The target was acyl-CoA thioesterase II from Streptomyces. The site was a face of β-strands and neighbouring loops, where aromatic side chains lay among charged ones and several backbone groups were open to hydrogen bonding. All structures and binding outcomes described here were predicted by computation rather than measured.

Target sequence: MRAAGPEAAPRRDGKALRMGIQPWSSVKYQDNREAPSTRVSVVMDPVPAGRLLIVEHLSGYAAIGQDDVVDEIWASDGGTQQVQLPVHFASRPLNYGGGLGVARNHQFGSPVRLYVAGGAVITVSVDANTAGFVLAKVVGQLVDP

Starting design, a helical minibinder of 63 residues: GSEDLEILQELADKMLSGELVTPELMDRVIAVHKNNPGVKELIKENFSEQEQEILLSIVDFLD

Folding the sequences together gives this model.
């Protein structure tokens, strides 16, 4: 099995490494449904060393207990950049069993313009009383710094 | 292929039971979506309505 990870197109001409502008994405998942808590956070793939990521879109899909409300959804680059992410849609209730039980799926996201240094890690966090899981996606372009 | 169905079945079972879906299992599901353009039809043909609701919600997000 191969884990999903960031994708960038390498150069092919044999010269010194200058990558130019390359599409990049990361999709990651964190599951706390056995013991839902007040925050579920997912850690995205690190930005490749030596590159700058221009983040163009952040989105996610989070399960929150049916009687709960989202307190906050936000992303951080581990430094000074943070952004709140609006919820667009909450599903009808779905029975997930276990510790989470009946929950609603919340789609969230926003176009953004963040400049994230190589080696930095974006974390997407969902705050609620009964935060079950989050699947998050980062889309952008890698550029030379 | 049959590996794709096994991966999707494991996800559906764990989602419905409340058992932990590990990041590694979800990475395998993400790879199925990336590598199998027919994954939505595979889901519709092989899973119950309840399983389809969960699986298609995730796959639609990944699109």
């Amino acid at each position: 099995m191969r884990a999903a990870g960031p994708e960038a197109a390498p150069r092919r001409d044999g010269k010194a490494l200058r990558m130019g502008i390359q599409p990049w994405s990361s999709v990651k998942y964190q599951d706390n449904r056995e013991a839902p808590s007040t925050r579920v956070s997912v850690v995205m793939d690190p930005v490749p060393a030596g590159r700058l990521l221009i983040v163009e879109h952040l989105s996610g899909y989070a399960a929150i207990g049916q009687d709960d409300v989202v307190d906050e959804i936000w992303a951080s680059d581990g430094g000074t950049q943070q952004v709140q992410l609006p919820v667009h849609f909450a599903s009808r209730p779905l029975n997930y069993g276990g510790g989470l039980g009946v929950a609603r799926n919340h789609q969230f996201g926003s176009p953004v313009r963040l400049y994230v240094a190589g080696g930095a890690v974006i974390t997407v966090s969902v705050d609620a009383n009964t935060a079950g899981f989050v699947l998050a996606k980062v889309v952008g372009q890698l550029v030379d710094p | 292929g049959s590996e794709d169905l096994e991966i999707l079945q494991e996800l559906a079972d764990k989602m419905l039971s409340g058992e932990l879906v590990t990041p590694e299992l979800m990475d395998r599901v993400i790879a199925v979506h990336k590598n199998n353009p027919g994954v939505k039809e595979l889901i519709k043909e092989n899973f119950s309505e309840q399983e389809q609701e969960i699986l298609l919600s995730i796959v639609d997000f990944l699109d």

In the starting model, binder Met15 in helix 1 lay against target Tyr29, Tyr96 and Phe133. The binder loop that followed, from Gly18 to Val21, made backbone hydrogen bonds with target Tyr96, Arg33 and Asp31. Helix 2 met the target strand running from Val27 to Tyr29, and helix 4 supplied a salt bridge from Glu53 to target Arg92 and laid Phe61 across the strands. All swaps were made in the binder, and each trial was built on and compared with the best design so far.

Trial 1 made the swap K34R, and predicted binding was essentially unchanged. Neither lysine nor arginine at this helix 2 position kept a lasting contact with the target. The swap preserved a long, positively charged side chain away from the interface, which probably explained the indifference. The starting design was retained.

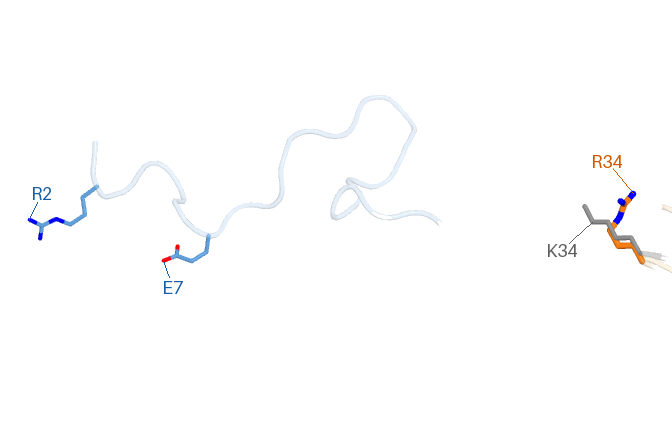
K34R with target Arg2 and Glu7; in the close-ups, the old side chain is gray, the new one orange and the target's residues blue. In every panel, a dashed line is a polar contact in that particular model; the text goes by what most predictions agree on, which may be fewer bonds.

Trial 2 tested S17Y, and predicted affinity decreased sharply. Binder Ser17, at the end of helix 1, had only grazed the target loop of Tyr96, Gly97 and Gly98. With tyrosine there, the complex could not be modelled reliably. A large ring may have lacked room so near the target's backbone.

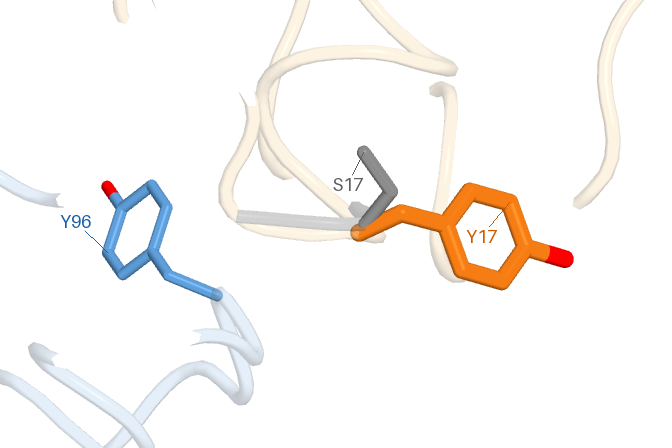
S17Y shown with target Tyr96.

Trial 3 combined R28I/F61A, and predicted binding was reduced. Binder position 28, in helix 2, stayed clear of the target with either residue. Binder Phe61 had covered target Ser59, Gly60, Tyr61, Leu135, Ala136 and Lys137, and made a backbone hydrogen bond to Lys137. Alanine managed only contact with Gly60 and a backbone hydrogen bond to Ser59. Elsewhere, binder Met15 left target Tyr29, binder Met26 reached target Leu135, and the binder's loop traded Val21's hydrogen bond to target Asp31 for bonds to Tyr29. Loss of the ring was the likelier cause, although the swaps were not separated.

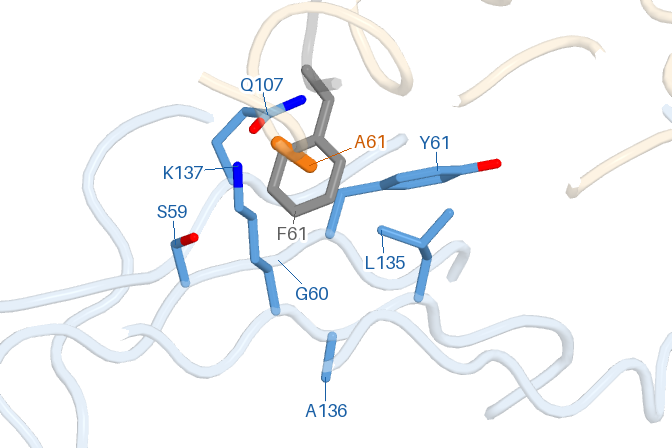
F61A among target Ser59, Gly60, Tyr61, Gln107, Leu135, Ala136 and Lys137.

In trial 4, M26L/F61S greatly reduced predicted binding. Binder Met26 in helix 2 had rested against target Tyr29, and the variant gave no dependable binding geometry. Leucine is hydrophobic like methionine but shorter and branched, while serine offers little to cover the surface that had lain beneath binder Phe61. Either change could have contributed.

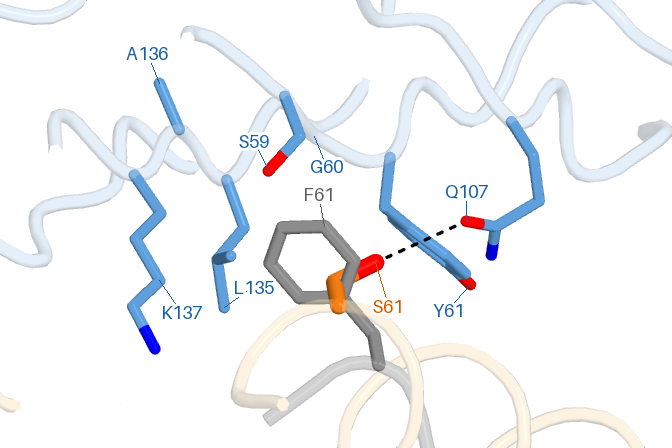
F61S with target Ser59 to Tyr61, Gln107 and Leu135 to Lys137.

Trial 5 introduced F61I alone, and predicted affinity decreased by a wide margin. Of the ring's former partners, isoleucine reached only target Gly60 and Leu135, and the backbone hydrogen bond to Lys137 was gone. Binder Met15 again lost target Tyr29. New hydrogen bonds from binder Val21 and Thr22 to Tyr29, and contact between binder Leu62 and target Val27, did not compensate. Hydrophobicity alone thus appeared insufficient, with a flat ring suiting this surface better than a branched chain. The contacts did not show why isoleucine fared worse than the alanine-containing variant.

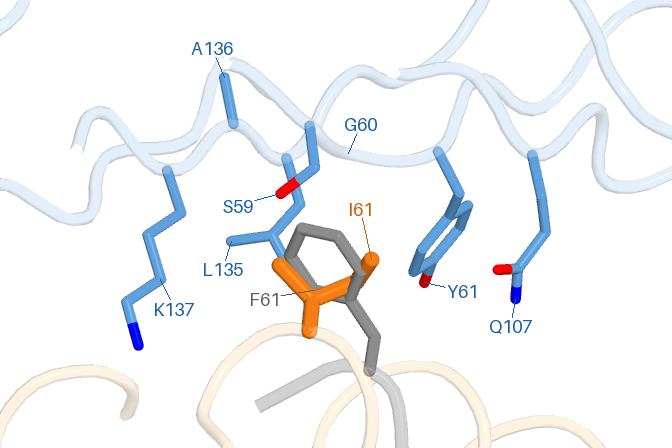
F61I beside target Ser59 to Tyr61, Gln107 and Leu135 to Lys137.

With S57N in trial 6, predicted binding was improved. Binder Ser57 in helix 4 had leaned on target Tyr61, whereas asparagine lightly brushed Tyr61, Leu94 and Asn105. A somewhat longer polar side chain may have suited this mixed polar and hydrophobic patch, but no new hydrogen bond appeared and the contacts did not clearly explain the gain. S57N was carried forward.

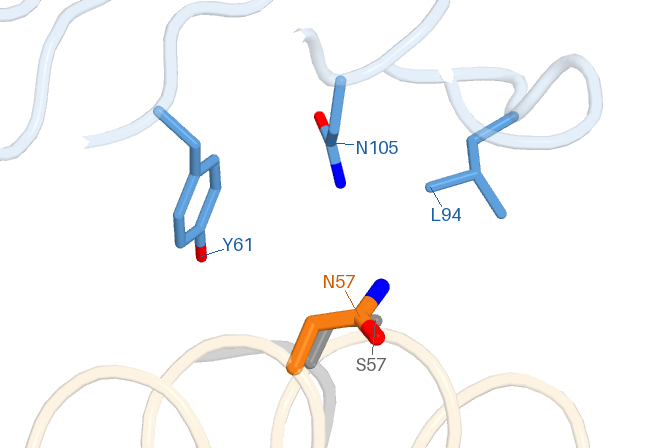
S57N with target Tyr61, Leu94 and Asn105.

Trial 7 made the swap V21R, and predicted affinity decreased steeply. Binder Val21, in the loop after helix 1, had set its side chain against target Tyr29 and made a backbone hydrogen bond to Asp31. The arginine variant could not be placed on the target with confidence. A long, charged side chain was presumably a poor substitute for a compact hydrophobic one beside the ring, even with an aspartate nearby.

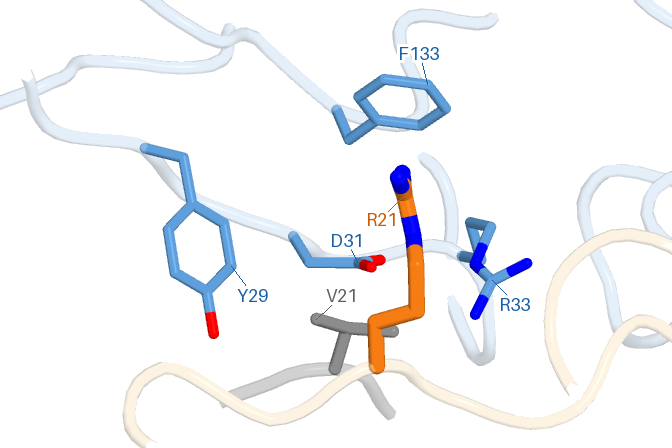
V21R with target Tyr29, Asp31, Arg33 and Phe133.

In trial 8, N57I reduced predicted binding. Isoleucine settled against target Tyr61 in place of asparagine's light touches on Tyr61, Leu94 and Asn105, and binder Met15 lost contact with target Phe133. Serine and isoleucine had both made firmer contact with target Tyr61 and both fared worse than asparagine, suggesting that this contact was not what the position needed. Asn57 stayed.

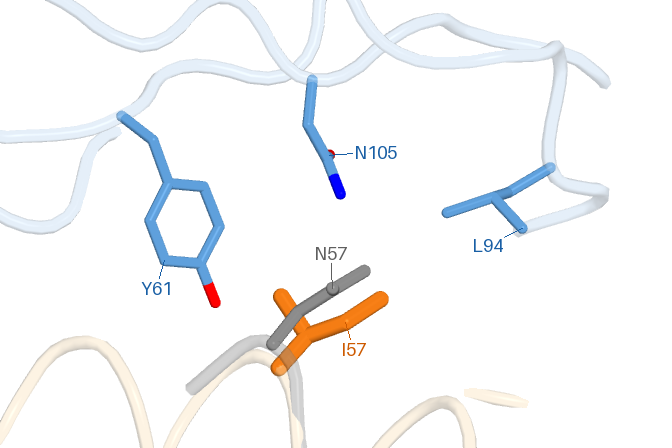
N57I with target Tyr61, Leu94 and Asn105.

Trial 9 tested I30G, and predicted binding was strongly reduced. Binder Ile30 in helix 2 had made a hydrophobic contact with target Val27, which glycine could not replace. The salt bridge from binder Asp27 to target Lys28 also disappeared, as did the contacts of binder Met15 with target Tyr29 and binder Phe61 with target Ala136. Hydrogen bonds formed from the binder's loop to target Tyr29 and from binder Asn57 to target Gln107, without making up the loss. Glycine probably both left a gap and loosened the helix.

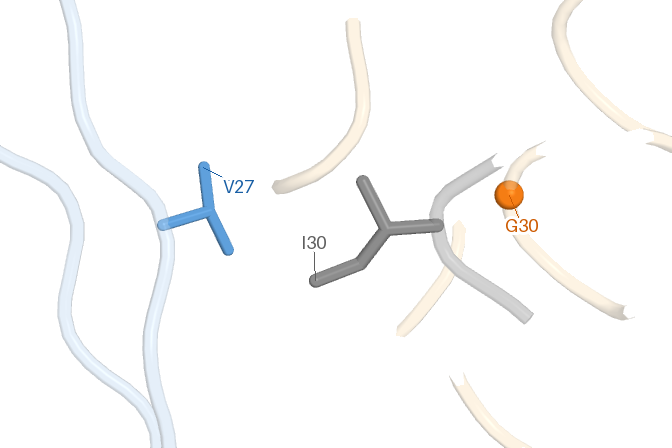
I30G opposite target Val27.

Trial 10 paired L20K/N36D, and predicted affinity increased. Leu20, in the binder's contact loop, had touched target Asp31. Lysine kept that contact, extended to target Glu34 and added a backbone hydrogen bond with it. A positive side chain plausibly suited these acidic neighbours, although no salt bridge was seen. Binder position 36, in a later loop, did not engage the target before or after. L20K was therefore the more evident explanation, but it was not tested alone, and both swaps were carried forward.

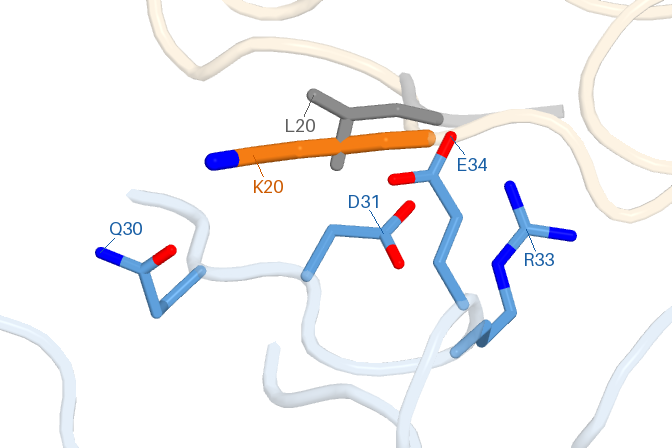
L20K with target Gln30, Asp31, Arg33 and Glu34.

With E19D in trial 11, predicted binding was reduced. Binder Glu19 had made a backbone hydrogen bond to target Arg33. The shorter aspartate lost it and sat near target Glu34, where the negative charges would be expected to repel. The backbone hydrogen bond between binder Gly18 and target Tyr96 also broke. Binder Leu16 gained contacts with target Tyr96 and Gly98, and binder Ile58 with target Leu135, but these apparently did not offset the disturbed loop.

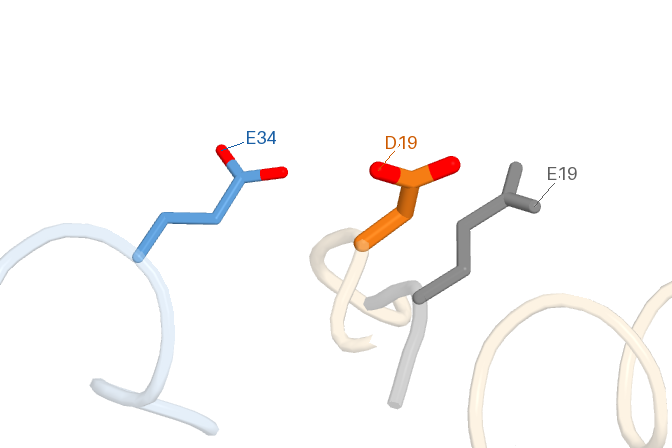
E19D next to target Glu34.

Trial 12 introduced F61P, and predicted affinity decreased substantially. No trustworthy model of the complex emerged. Proline removed the ring that had spanned the target's strands and, lacking a backbone NH, may also have distorted the end of helix 4.

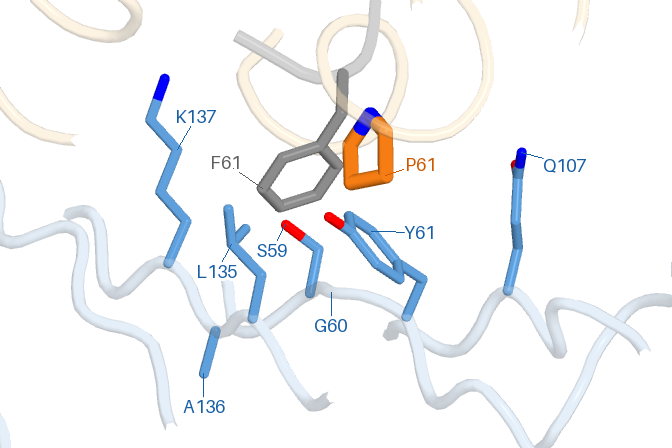
F61P with target Ser59 to Tyr61, Gln107 and Leu135 to Lys137.

In trial 13, M26R/F61Y greatly reduced predicted binding. The binder's placement became too uncertain for new contacts to be read. Arginine put a charge where methionine had lain against target Tyr29, and tyrosine added a hydroxyl to the closely surrounded ring at binder position 61. Because the swaps came together, the trial did not establish whether tyrosine alone would be tolerated.

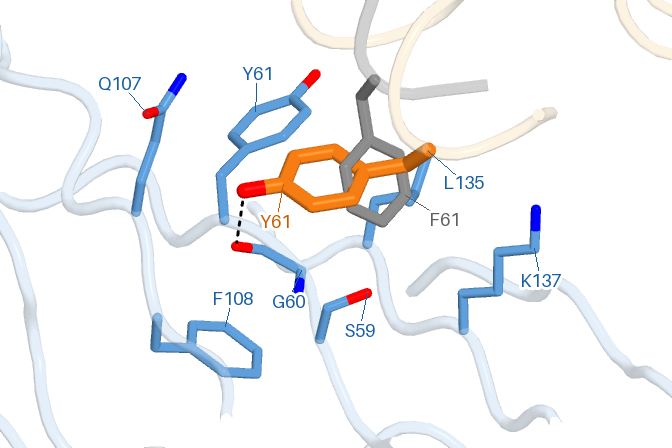
F61Y with target Ser59 to Tyr61, Gln107, Phe108, Leu135 and Lys137.

Trial 14 made the swap L11V, and predicted binding was improved. Neither residue at this helix 1 position had a persistent contact with the target, so the contacts did not account for the gain. The smaller side chain may have altered how the binder's own helices fitted together. L11V joined the best design so far.

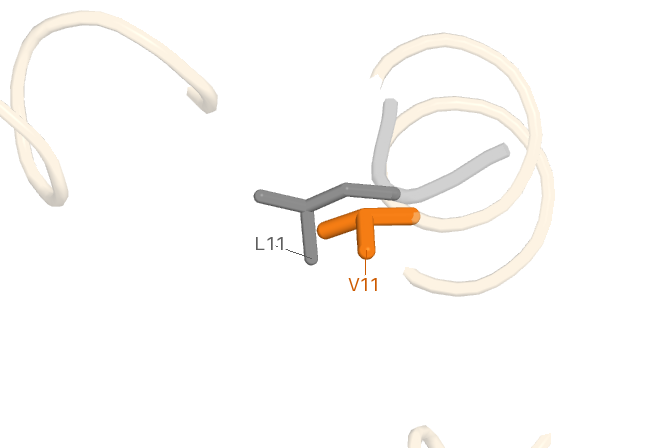
L11V, with no target residue close enough to be drawn.

Trial 15 combined S17A/V21I, and predicted affinity decreased. Alanine gave up serine's faint contact with target Tyr96, Gly97 and Gly98. Isoleucine preserved both of valine's interactions, with the ring of target Tyr29 and with Asp31. In helix 4, binder Ile54 lost the contact it had by then made with target Tyr96. A looser hold on the Tyr96 loop was one possible cause and the extra bulk at position 21 another.

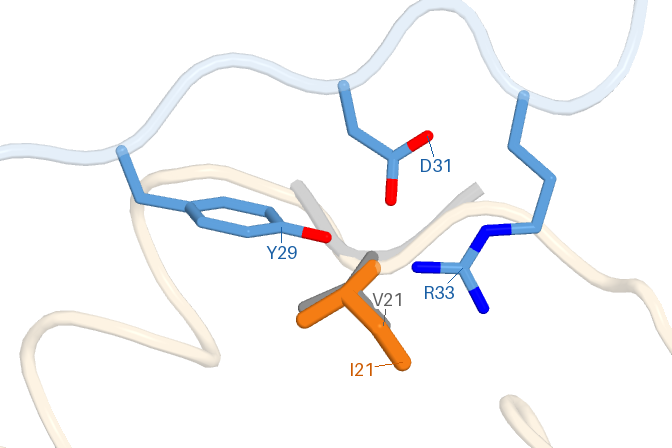
V21I with target Tyr29, Asp31 and Arg33.

Trial 16 tested G18W/P23W, and predicted binding was severely reduced. Binder Gly18 had been hydrogen-bonded to target Tyr96, backbone to backbone, while binder Pro23 at the start of helix 2 had just skimmed target Tyr29 and Gln30. The variant yielded no convincing complex. Glycine permits close backbone approaches and proline can help start a helix, so tryptophan could have been disruptive at either position.

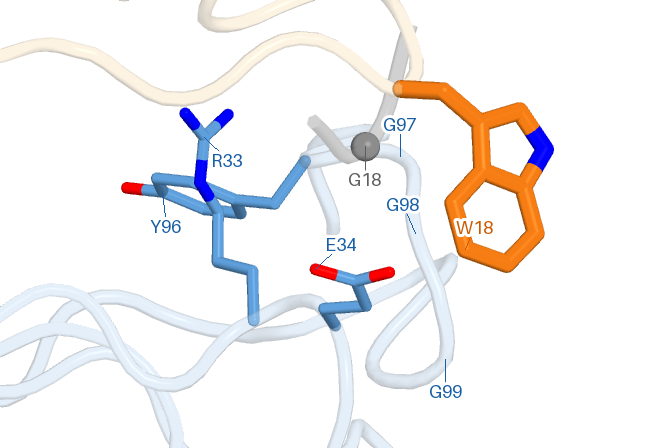
G18W with target Arg33, Glu34 and Tyr96 to Gly99.

In trial 17, V21W/L62W caused a large decrease in predicted affinity. Binder Val21 had fitted against target Tyr29, and binder Leu62 in helix 4 against target Val27. With tryptophan at both, the bound arrangement was left unresolved. Crowding at position 21 would agree with the arginine result, but the swap at position 62 could equally have contributed.

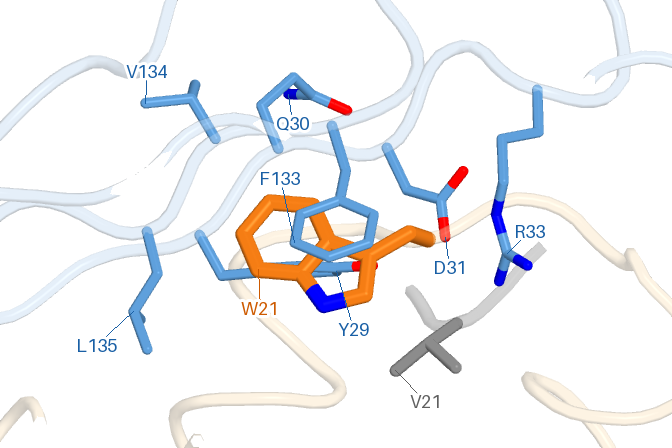
V21W laid onto the earlier design's pose, with target Tyr29 to Asp31, Arg33 and Phe133 to Leu135.

The best design overall came from trial 14 and carried L11V/L20K/N36D/S57N. Its predicted binding was greatly improved over the starting design, and its interface was modelled with confidence.

Final design: GSEDLEILQEVADKMLSGEKVTPELMDRVIAVHKNDPGVKELIKENFSEQEQEILLNIVDFLD

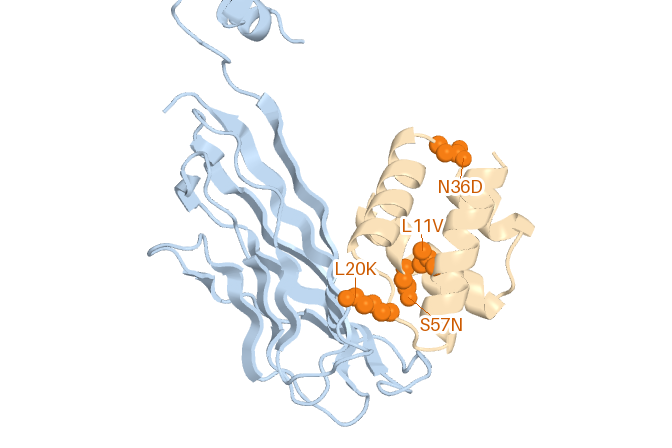
The whole final complex, with the target pale blue, the binder pale orange and the side chains that differ from the start as orange spheres.

For this target, the predictions favored hydrophobic side chains on the strands, supported by backbone hydrogen bonds from a closely fitted loop. The best-supported choices in the binder were phenylalanine at 61, spanning target Ser59 to Tyr61 and Leu135 to Lys137, compact valine at 21 against target Tyr29, and isoleucine at 30 against target Val27. The loop did best with Gly18, Glu19 and a positive Lys20 near target Asp31 and Glu34, the last adopted together with Asp36. Polar asparagine was preferred at 57 and, for unclear reasons, valine at 11. The final interface also rested on binder Met15, Met26, Ile54 and Leu62 for hydrophobic contact, and on salt bridges from binder Asp27 and Glu53 to target Lys28 and Arg92, though none of these was tested singly. The predictions disfavored replacing the ring at 61 with small or aliphatic residues, adding bulk at 17 or 21, placing glycine at 30, and shortening residue 19 so that its negative charge lay beside target Glu34.